User: The target is a bacterial LAGLIDADG homing endonuclease domain-containing protein: MIMWTVVYMAQSKDVANQLQELLSNEGILVKLRPISKNHENNDNYFEVLVPEAEVEEAHSVIIETGY

The starting nanobody is: DVQLVESGGGLVQPGGSLRLSCAASGRTFGIDIMGWFRQAPGKEREFIGAIRIRSGKAYYAVSEKGRFTISRDNSKNTLYLQMNSLRPEDTAVYYCAALVLIPYGGYYVPQIYWGQGTLVTVSS

The predicted pose of the binder on its target:
């Protein structure tokens, strides 16, 4: 059973996609989960999730790229 | 709510050495990783390396080949960058960064804080 955890809250789909690509290029499984922004029905935040076992590596990638 | 202040930059001759410091203050209890970056004029910001705070284990960009060493003091509030065998190409503004884990809905999410930078000039 894979335990998923959030490692980033992206402000837009574009940011989420960029981070997903970056993490996937490092061999990390990634799941995106949209979170509705209040008041603007067409906008979403996106949670970026990775397996719990990959959290430390994911954090290393995040700081390395300056996200 | 985390403040980072770099120091130790200056003018140094090629082949010289320099040690940069980064003092962290504020709510430092959540810092998970601290790292060093640099930005030369007209270039993108470049990762140098980082240290995981709990383990004290440092890691470096693949392009970095052993001239730079990252360490941290016993209090874990100050990050160091020892730079040896400096070359003119190392001229840049050097930035400290901290990855802070913020509680969020049963998870932790990173937020990155940046220092203001310290200028290193390597020139004859």
């Amino acid at each position: 059973m894979i335990m998923w955890t959030v490692v980033y809250m992206a402000q837009s789909k574009d940011v989420a996609n960029q981070l997903q690509e970056l993490l996937s290029n490092e061999g990390i499984l990634v799941k995106l989960r949209p979170i509705s922004k209040n008041h603007e029905n067409n906008d979403n935040y996106f949670e970026v999730l990775v397996p719990e076992a990959e959290v430390e590596e994911a954090h290393s990638v995040i700081i390395e790229t300056g996200y | 709510d985390v403040q980072l202040v770099e120091s130790g930059g200056g003018l140094v001759q090629p082949g010289g050495s320099l040690r940069l410091s980064c003092a962290a203050s504020g709510r430092t209890f959540g810092i998970d990783i601290m790292g060093w970056f640099r930005q030369a004029p007209g270039k993108e910001r470049e990762f140098i390396g980082a240290i995981r705070i709990r383990s004290g284990k440092a890691y470096y960009a693949v392009s970095e080949k052993g001239r730079f060493t990252i360490s941290r003091d016993n209090s874990k509030n100050t990050l160091y960058l020892q730079m040896n065998s400096l070359r003119p190409e190392d001229t840049a503004v050097y930035y400290c960064a901290a990855l802070v884990l913020i509680p969020y809905g049963g998870y932790y999410v990173p937020q990155i804080y940046w220092g203001q930078g310290t200028l290193v000039t390597v020139s004859s």

Advisor: All structures and outcomes here are computed predictions about the binding interface, not measurements.

User: The first mutant is L99H+I112F, in CDR3, numbering each chain sequentially. Leu99 rests on the target's His59 and Ile63, and Ile112 on its Ile62, Ile63, Gly66 and Tyr67. Weaker or stronger?

Advisor: Far weaker, by prediction, with no reliable binding position. Polar histidine or bulky phenylalanine may fit this largely nonpolar patch poorly, but their effects can't be separated.

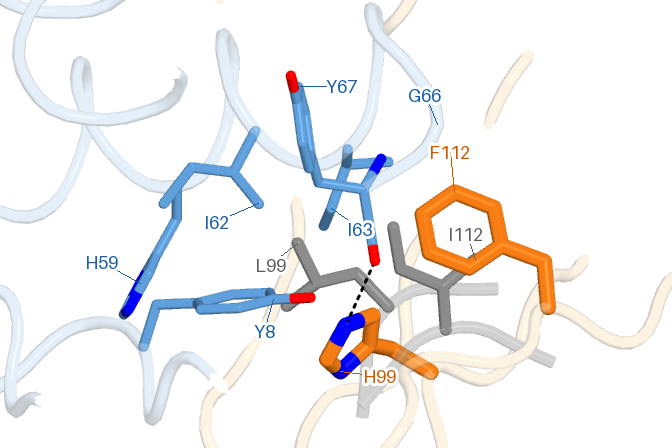
L99H+I112F beside target His59, Ile62, Ile63 and Tyr67, with old side chains gray, new ones orange and target residues blue. These views use one predicted model apiece and draw its polar contacts as dashes; the description keeps to bonds found in a majority of the models.

User: L99K+P110L also replaces CDR3's Pro110, which touches target Val7, Tyr8, His59 and Ile62. What's the verdict?

Advisor: Unfavourable, with much weaker predicted binding and uncertain docking. Burying lysine's charge could be costly, though either change may be responsible.

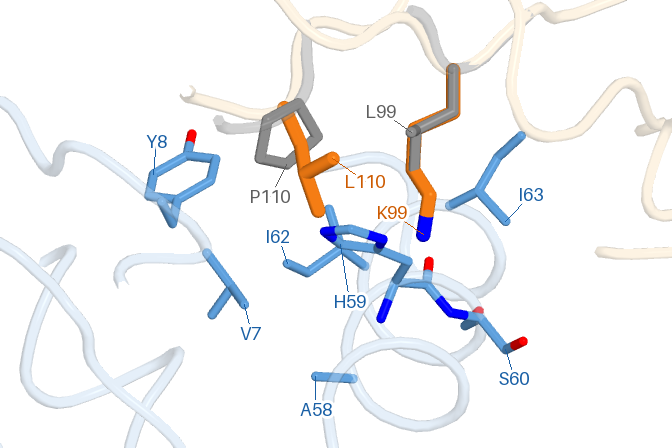
L99K+P110L laid onto the working design's pose, near target Val7, His59, Ile62 and Ile63.

User: CDR2's Arg52 hydrogen-bonds to target Ser60. Does R52D undermine the working design?

Advisor: Yes, severely, in the prediction. No dependable complex emerges. Aspartate is probably too short for that bond, and the target's nearby Glu56 may repel it.

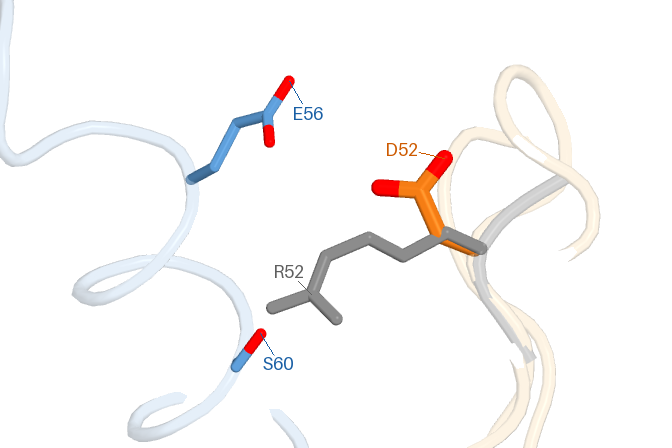
R52D laid onto the working design's pose, beside target Glu56 and Ser60.

User: R54N+P110R alters CDR2's Arg54, which has no steady contact, and that same proline. Is the interaction likely to be reinforced?

Advisor: No, it is predicted to be badly undermined, and the binder's placement is unclear. Arginine may be too large and charged for the proline's site, but it isn't tested alone.

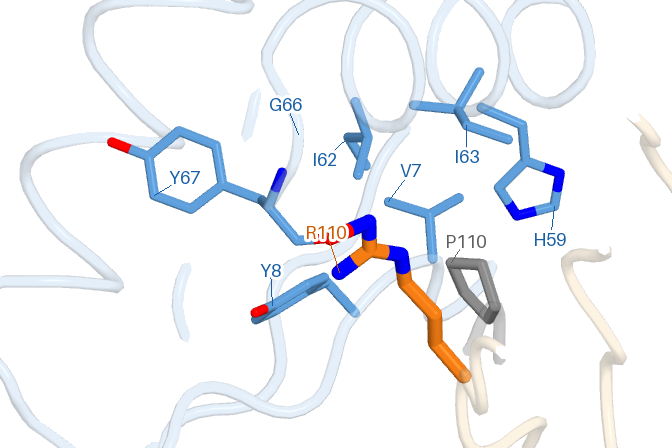
P110R among target Val7, Tyr8, His59 and Ile62.

User: R52S again replaces the arginine bonded to target Ser60. Is this binder weaker or stronger?

Advisor: Weaker in the model, without a trustworthy pose. Since neutral serine also loses, repulsion can't be the whole story: arginine's reach or positive charge probably matters.

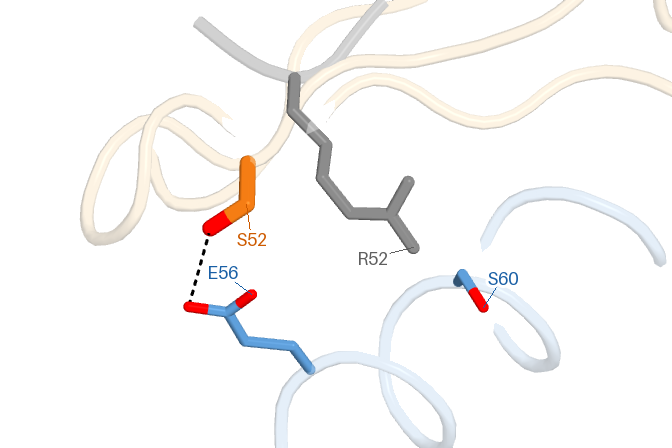
R52S near target Glu56 and Ser60.

User: In CDR3, Ala97 grazes target Ile63, while Tyr104 lies against target Met9 and hydrogen-bonds to Glu47. What's the verdict on A97F+Y104W?

Advisor: Very unfavourable for predicted binding, with no settled arrangement. Tryptophan lacks tyrosine's hydroxyl, and phenylalanine needs much more room than alanine. Either could explain it.

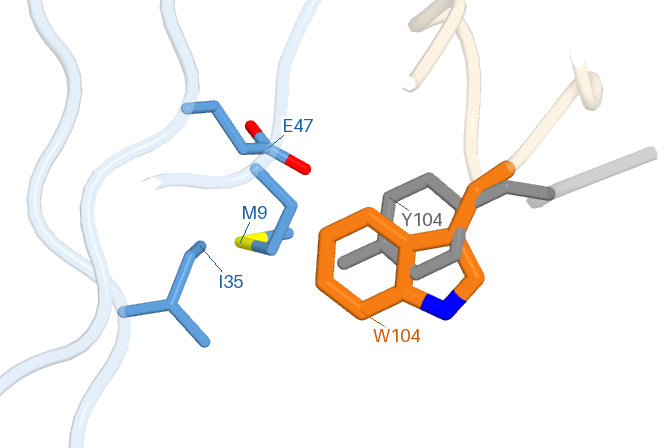
Y104W laid onto the working design's pose, by target Met9, Ile35 and Glu47.

User: CDR1's Asp32 only brushes target His59. Does D32S undermine what already works?

Advisor: Yes, modelled binding weakens and the pose becomes doubtful. So faint a contact doesn't readily explain the loss.

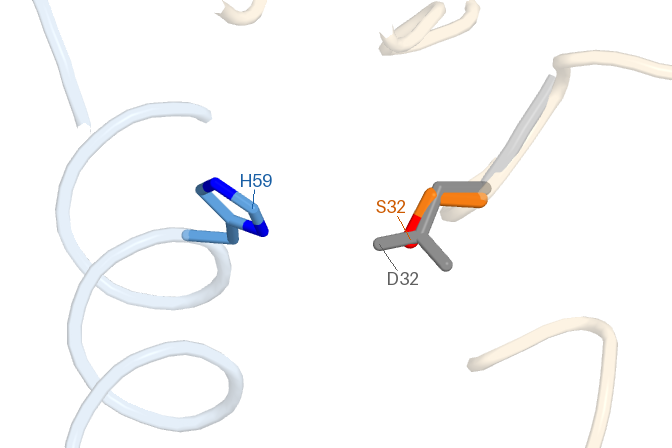
D32S next to target His59.

User: Is I112W likely to reinforce the binder's hold where Ile112 meets target Ile62, Ile63, Gly66 and Tyr67?

Advisor: No, it is expected to undermine it greatly. The binder can't be placed reliably, suggesting that tryptophan is too big for this spot at the end of the target's helix.

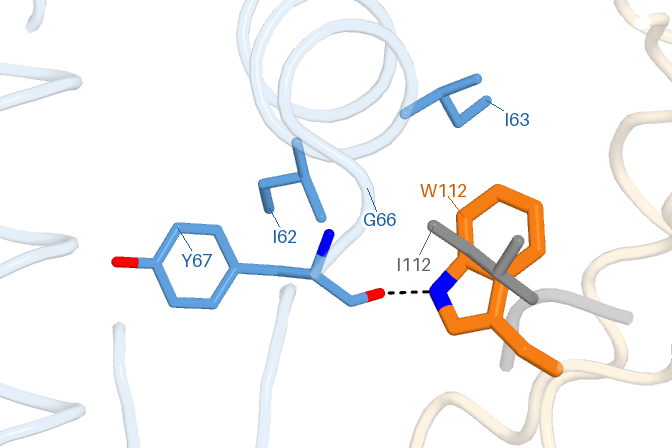
I112W against target Ile62, Ile63, Gly66 and Tyr67.

User: P110I changes only the proline touching target Val7, Tyr8, His59 and Ile62. Weaker or stronger?

Advisor: Neither, by prediction, so it isn't kept. Ile110 retains those neighbours and forms a backbone-to-backbone hydrogen bond with Val7. Binder Arg45 gains a bond to target Gly66's backbone, while binder Ile112 loses touch with Gly66. Gains and losses may cancel.

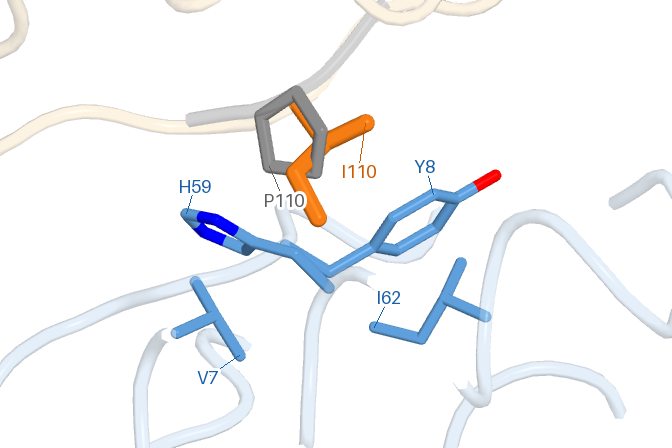
P110I with target Val7, Tyr8, His59 and Ile62.

User: What's the verdict on L99Y, at the leucine lying on target His59 and Ile63?

Advisor: Unfavourable: computed binding is weaker, and the new contacts are uncertain. A rigid ring with a polar tip may fit the helix less well than leucine.

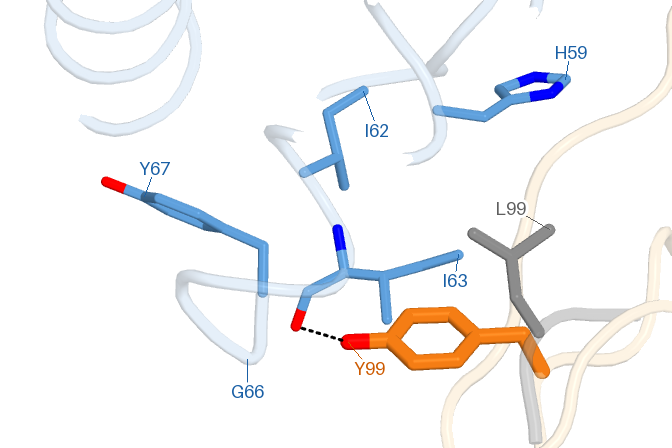
L99Y facing target His59, Ile62 and Ile63.

User: CDR3's Tyr108 skims target Val6 and Val7. Does Y108R undermine the interface?

Advisor: No, it is predicted to build on it, and this becomes the working design. Arg108 only grazes target Val6 and His59, and binder Pro110 loses contact with target Tyr8. The contacts don't explain the gain, though positive charge may suit this acidic target.

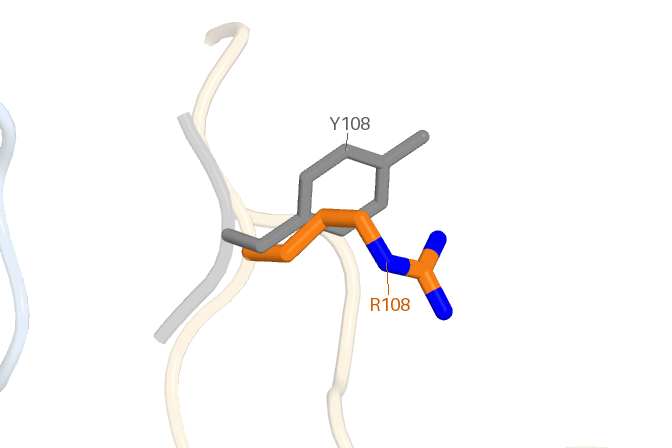
Y108R, with no target residue close enough to be drawn.

User: CDR3's Tyr107 now touches target Thr5 and Val6 and hydrogen-bonds to Arg33, while Pro110 meets target Val7, His59 and Ile62. Is Y107G+P110L likely to reinforce the interaction?

Advisor: No, the model has it greatly undermined, with no convincing pose. Glycine removes the ring and may loosen the loop, but leucine's share is unknown.

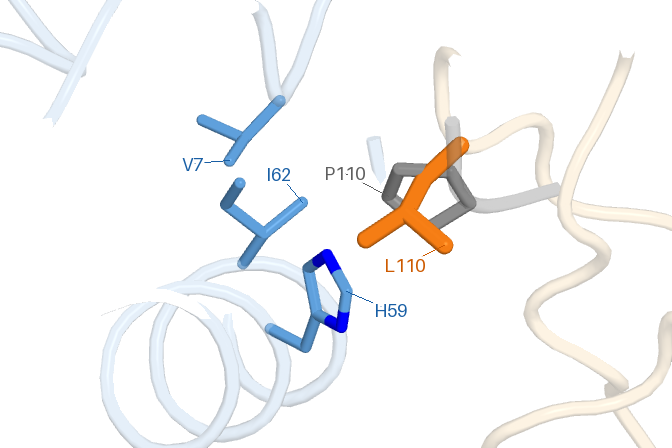
P110L near target Val7, His59 and Ile62.

User: G30S+R54S changes residues in CDR1 and CDR2 with no lasting target contact. Weaker or stronger?

Advisor: Stronger, by prediction, so both join Y108R in the working design. Neither serine steadily touches the target. Binder Asp32 gains a hydrogen bond to target His59, while binder Tyr59 loses one to target Ser60. The benefit may come indirectly through loop shape, and neither change can be credited alone.

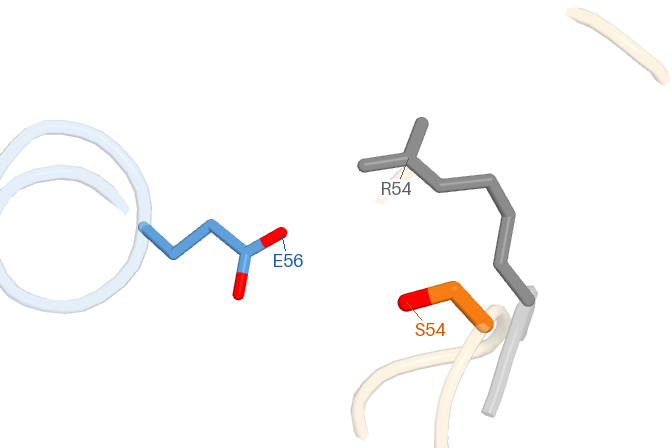
R54S near target Glu56.

User: What's the verdict on P110A, at the proline against target Val7, His59 and Ile62?

Advisor: Favourable: predicted binding improves greatly, and the change is kept. Ala110 touches Ile62 and bonds backbone to backbone with Val7, which binder Val109 now also contacts. Unlike proline, alanine has a backbone NH to offer the target's strand. Isoleucine makes that bond too, without a gain in the starting design, so small size probably matters as well.

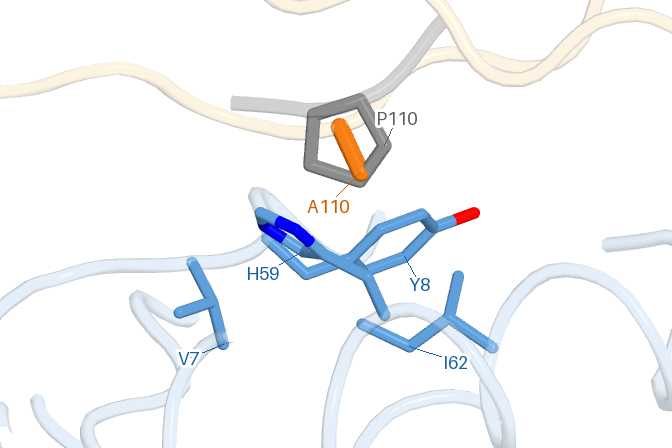
P110A beside target Val7, Tyr8, His59 and Ile62.

User: CDR2's Tyr59 currently leans on target Ser60 and hydrogen-bonds to its backbone. Does Y59L undermine the working design?

Advisor: No, it keeps pace in the prediction, but isn't adopted. Leu59 hardly reaches Ser60, while binder Ala50 gains contact with target Ile63, perhaps compensating.

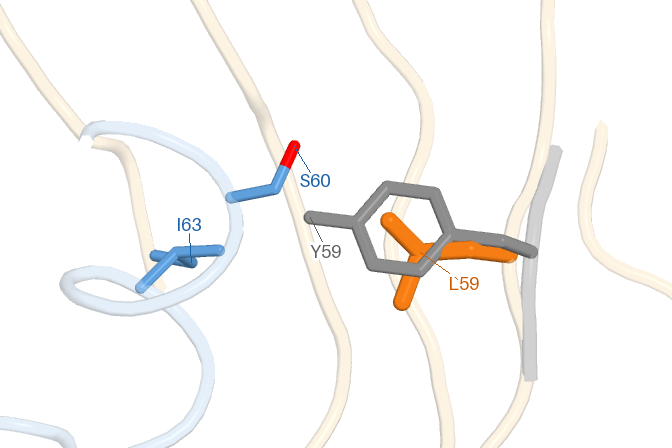
Y59L by target Ser60 and Ile63.

User: Binder Arg108 brushes target Val6 and Val7, and Ala110 bonds to Val7 and touches Ile62. Is R108E+A110P likely to reinforce binding?

Advisor: No, predicted binding falls sharply. Glu108 grazes target Val6 and His59. Pro110 meets target Val7, Tyr8, His59 and Ile62 without the backbone bond, and binder Leu99 and Ile112 both lose Ile62. Undoing P110A probably explains much of this, while glutamate's part isn't isolated.

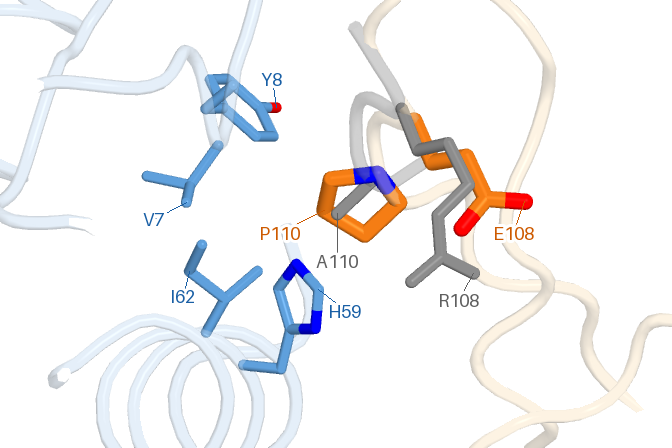
R108E+A110P with target Val7, Tyr8, His59 and Ile62.

User: Binder Leu99 sits against target His59, Ile62 and Ile63 in the working design. Weaker or stronger with L99F?

Advisor: Far weaker, as modelled, with no reliable docking. Phenylalanine is nonpolar too, so leucine's size and shape seem to count.

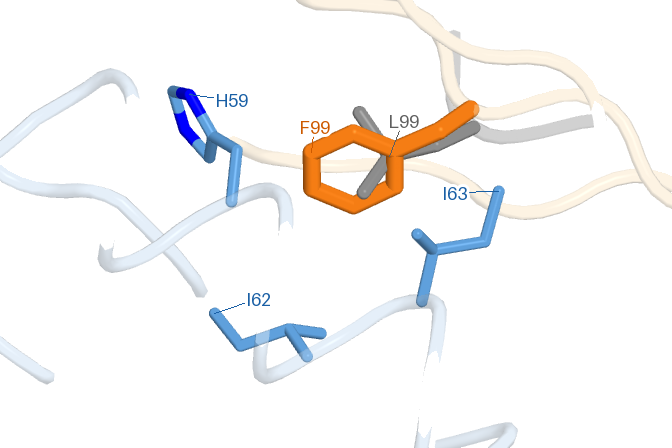
L99F against target His59, Ile62 and Ile63.

User: What's the verdict on D32H, at the aspartate hydrogen-bonded to target His59?

Advisor: Neutral. Predicted binding is about unchanged, so Asp32 stays. His32 rests on His59 and hydrogen-bonds to target Glu56, which also gains a salt bridge with binder Arg52. These contacts may simply replace the lost bond.

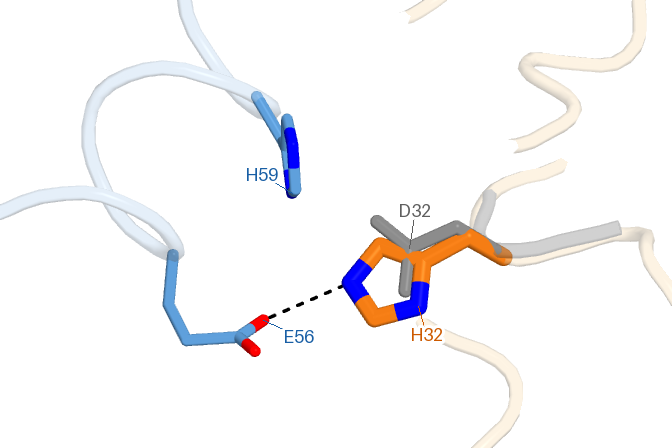
D32H beside target Glu56 and His59.

User: Which design is best overall?

Advisor: G30S+R54S+Y108R+P110A, which has a confidently modelled interface and is predicted to bind far better than the start: DVQLVESGGGLVQPGGSLRLSCAASGRTFSIDIMGWFRQAPGKEREFIGAIRISSGKAYYAVSEKGRFTISRDNSKNTLYLQMNSLRPEDTAVYYCAALVLIPYGGYRVAQIYWGQGTLVTVSS

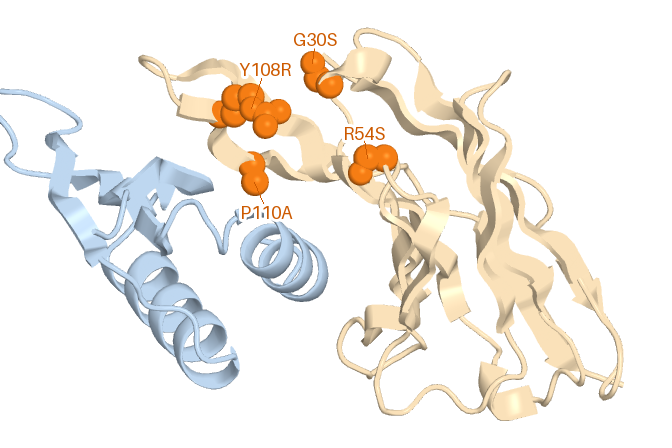
The final complex, with the target pale blue, the binder pale orange and side chains that differ from the start as orange spheres.

User: What does this target want from a binder?

Advisor: The predictions favour aliphatic side chains on the target's helix around His59, Ile62 and Ile63, supplied by binder Ile33, Leu99, Leu101 and Ile112. Framework Phe37, Phe47 and Trp114 cover target Glu64 and Gly66.

Along the target's strands, they favour a small residue at binder position 110 whose backbone can bond to target Val7. Binder Tyr104, Tyr107 and Val109 also lie on these strands, though none is tested alone.

Around that core, they favour binder Arg52 reaching target Glu56 and Ser60, aspartate or histidine at 32, arginine over tyrosine at 108, and serines at 30 and 54 as a pair. Binder position 59 accepts tyrosine or leucine.

They argue against aromatic rings at 99, tryptophan at 112, short polar or acidic residues at 52, serine at 32 and a return to proline at 110.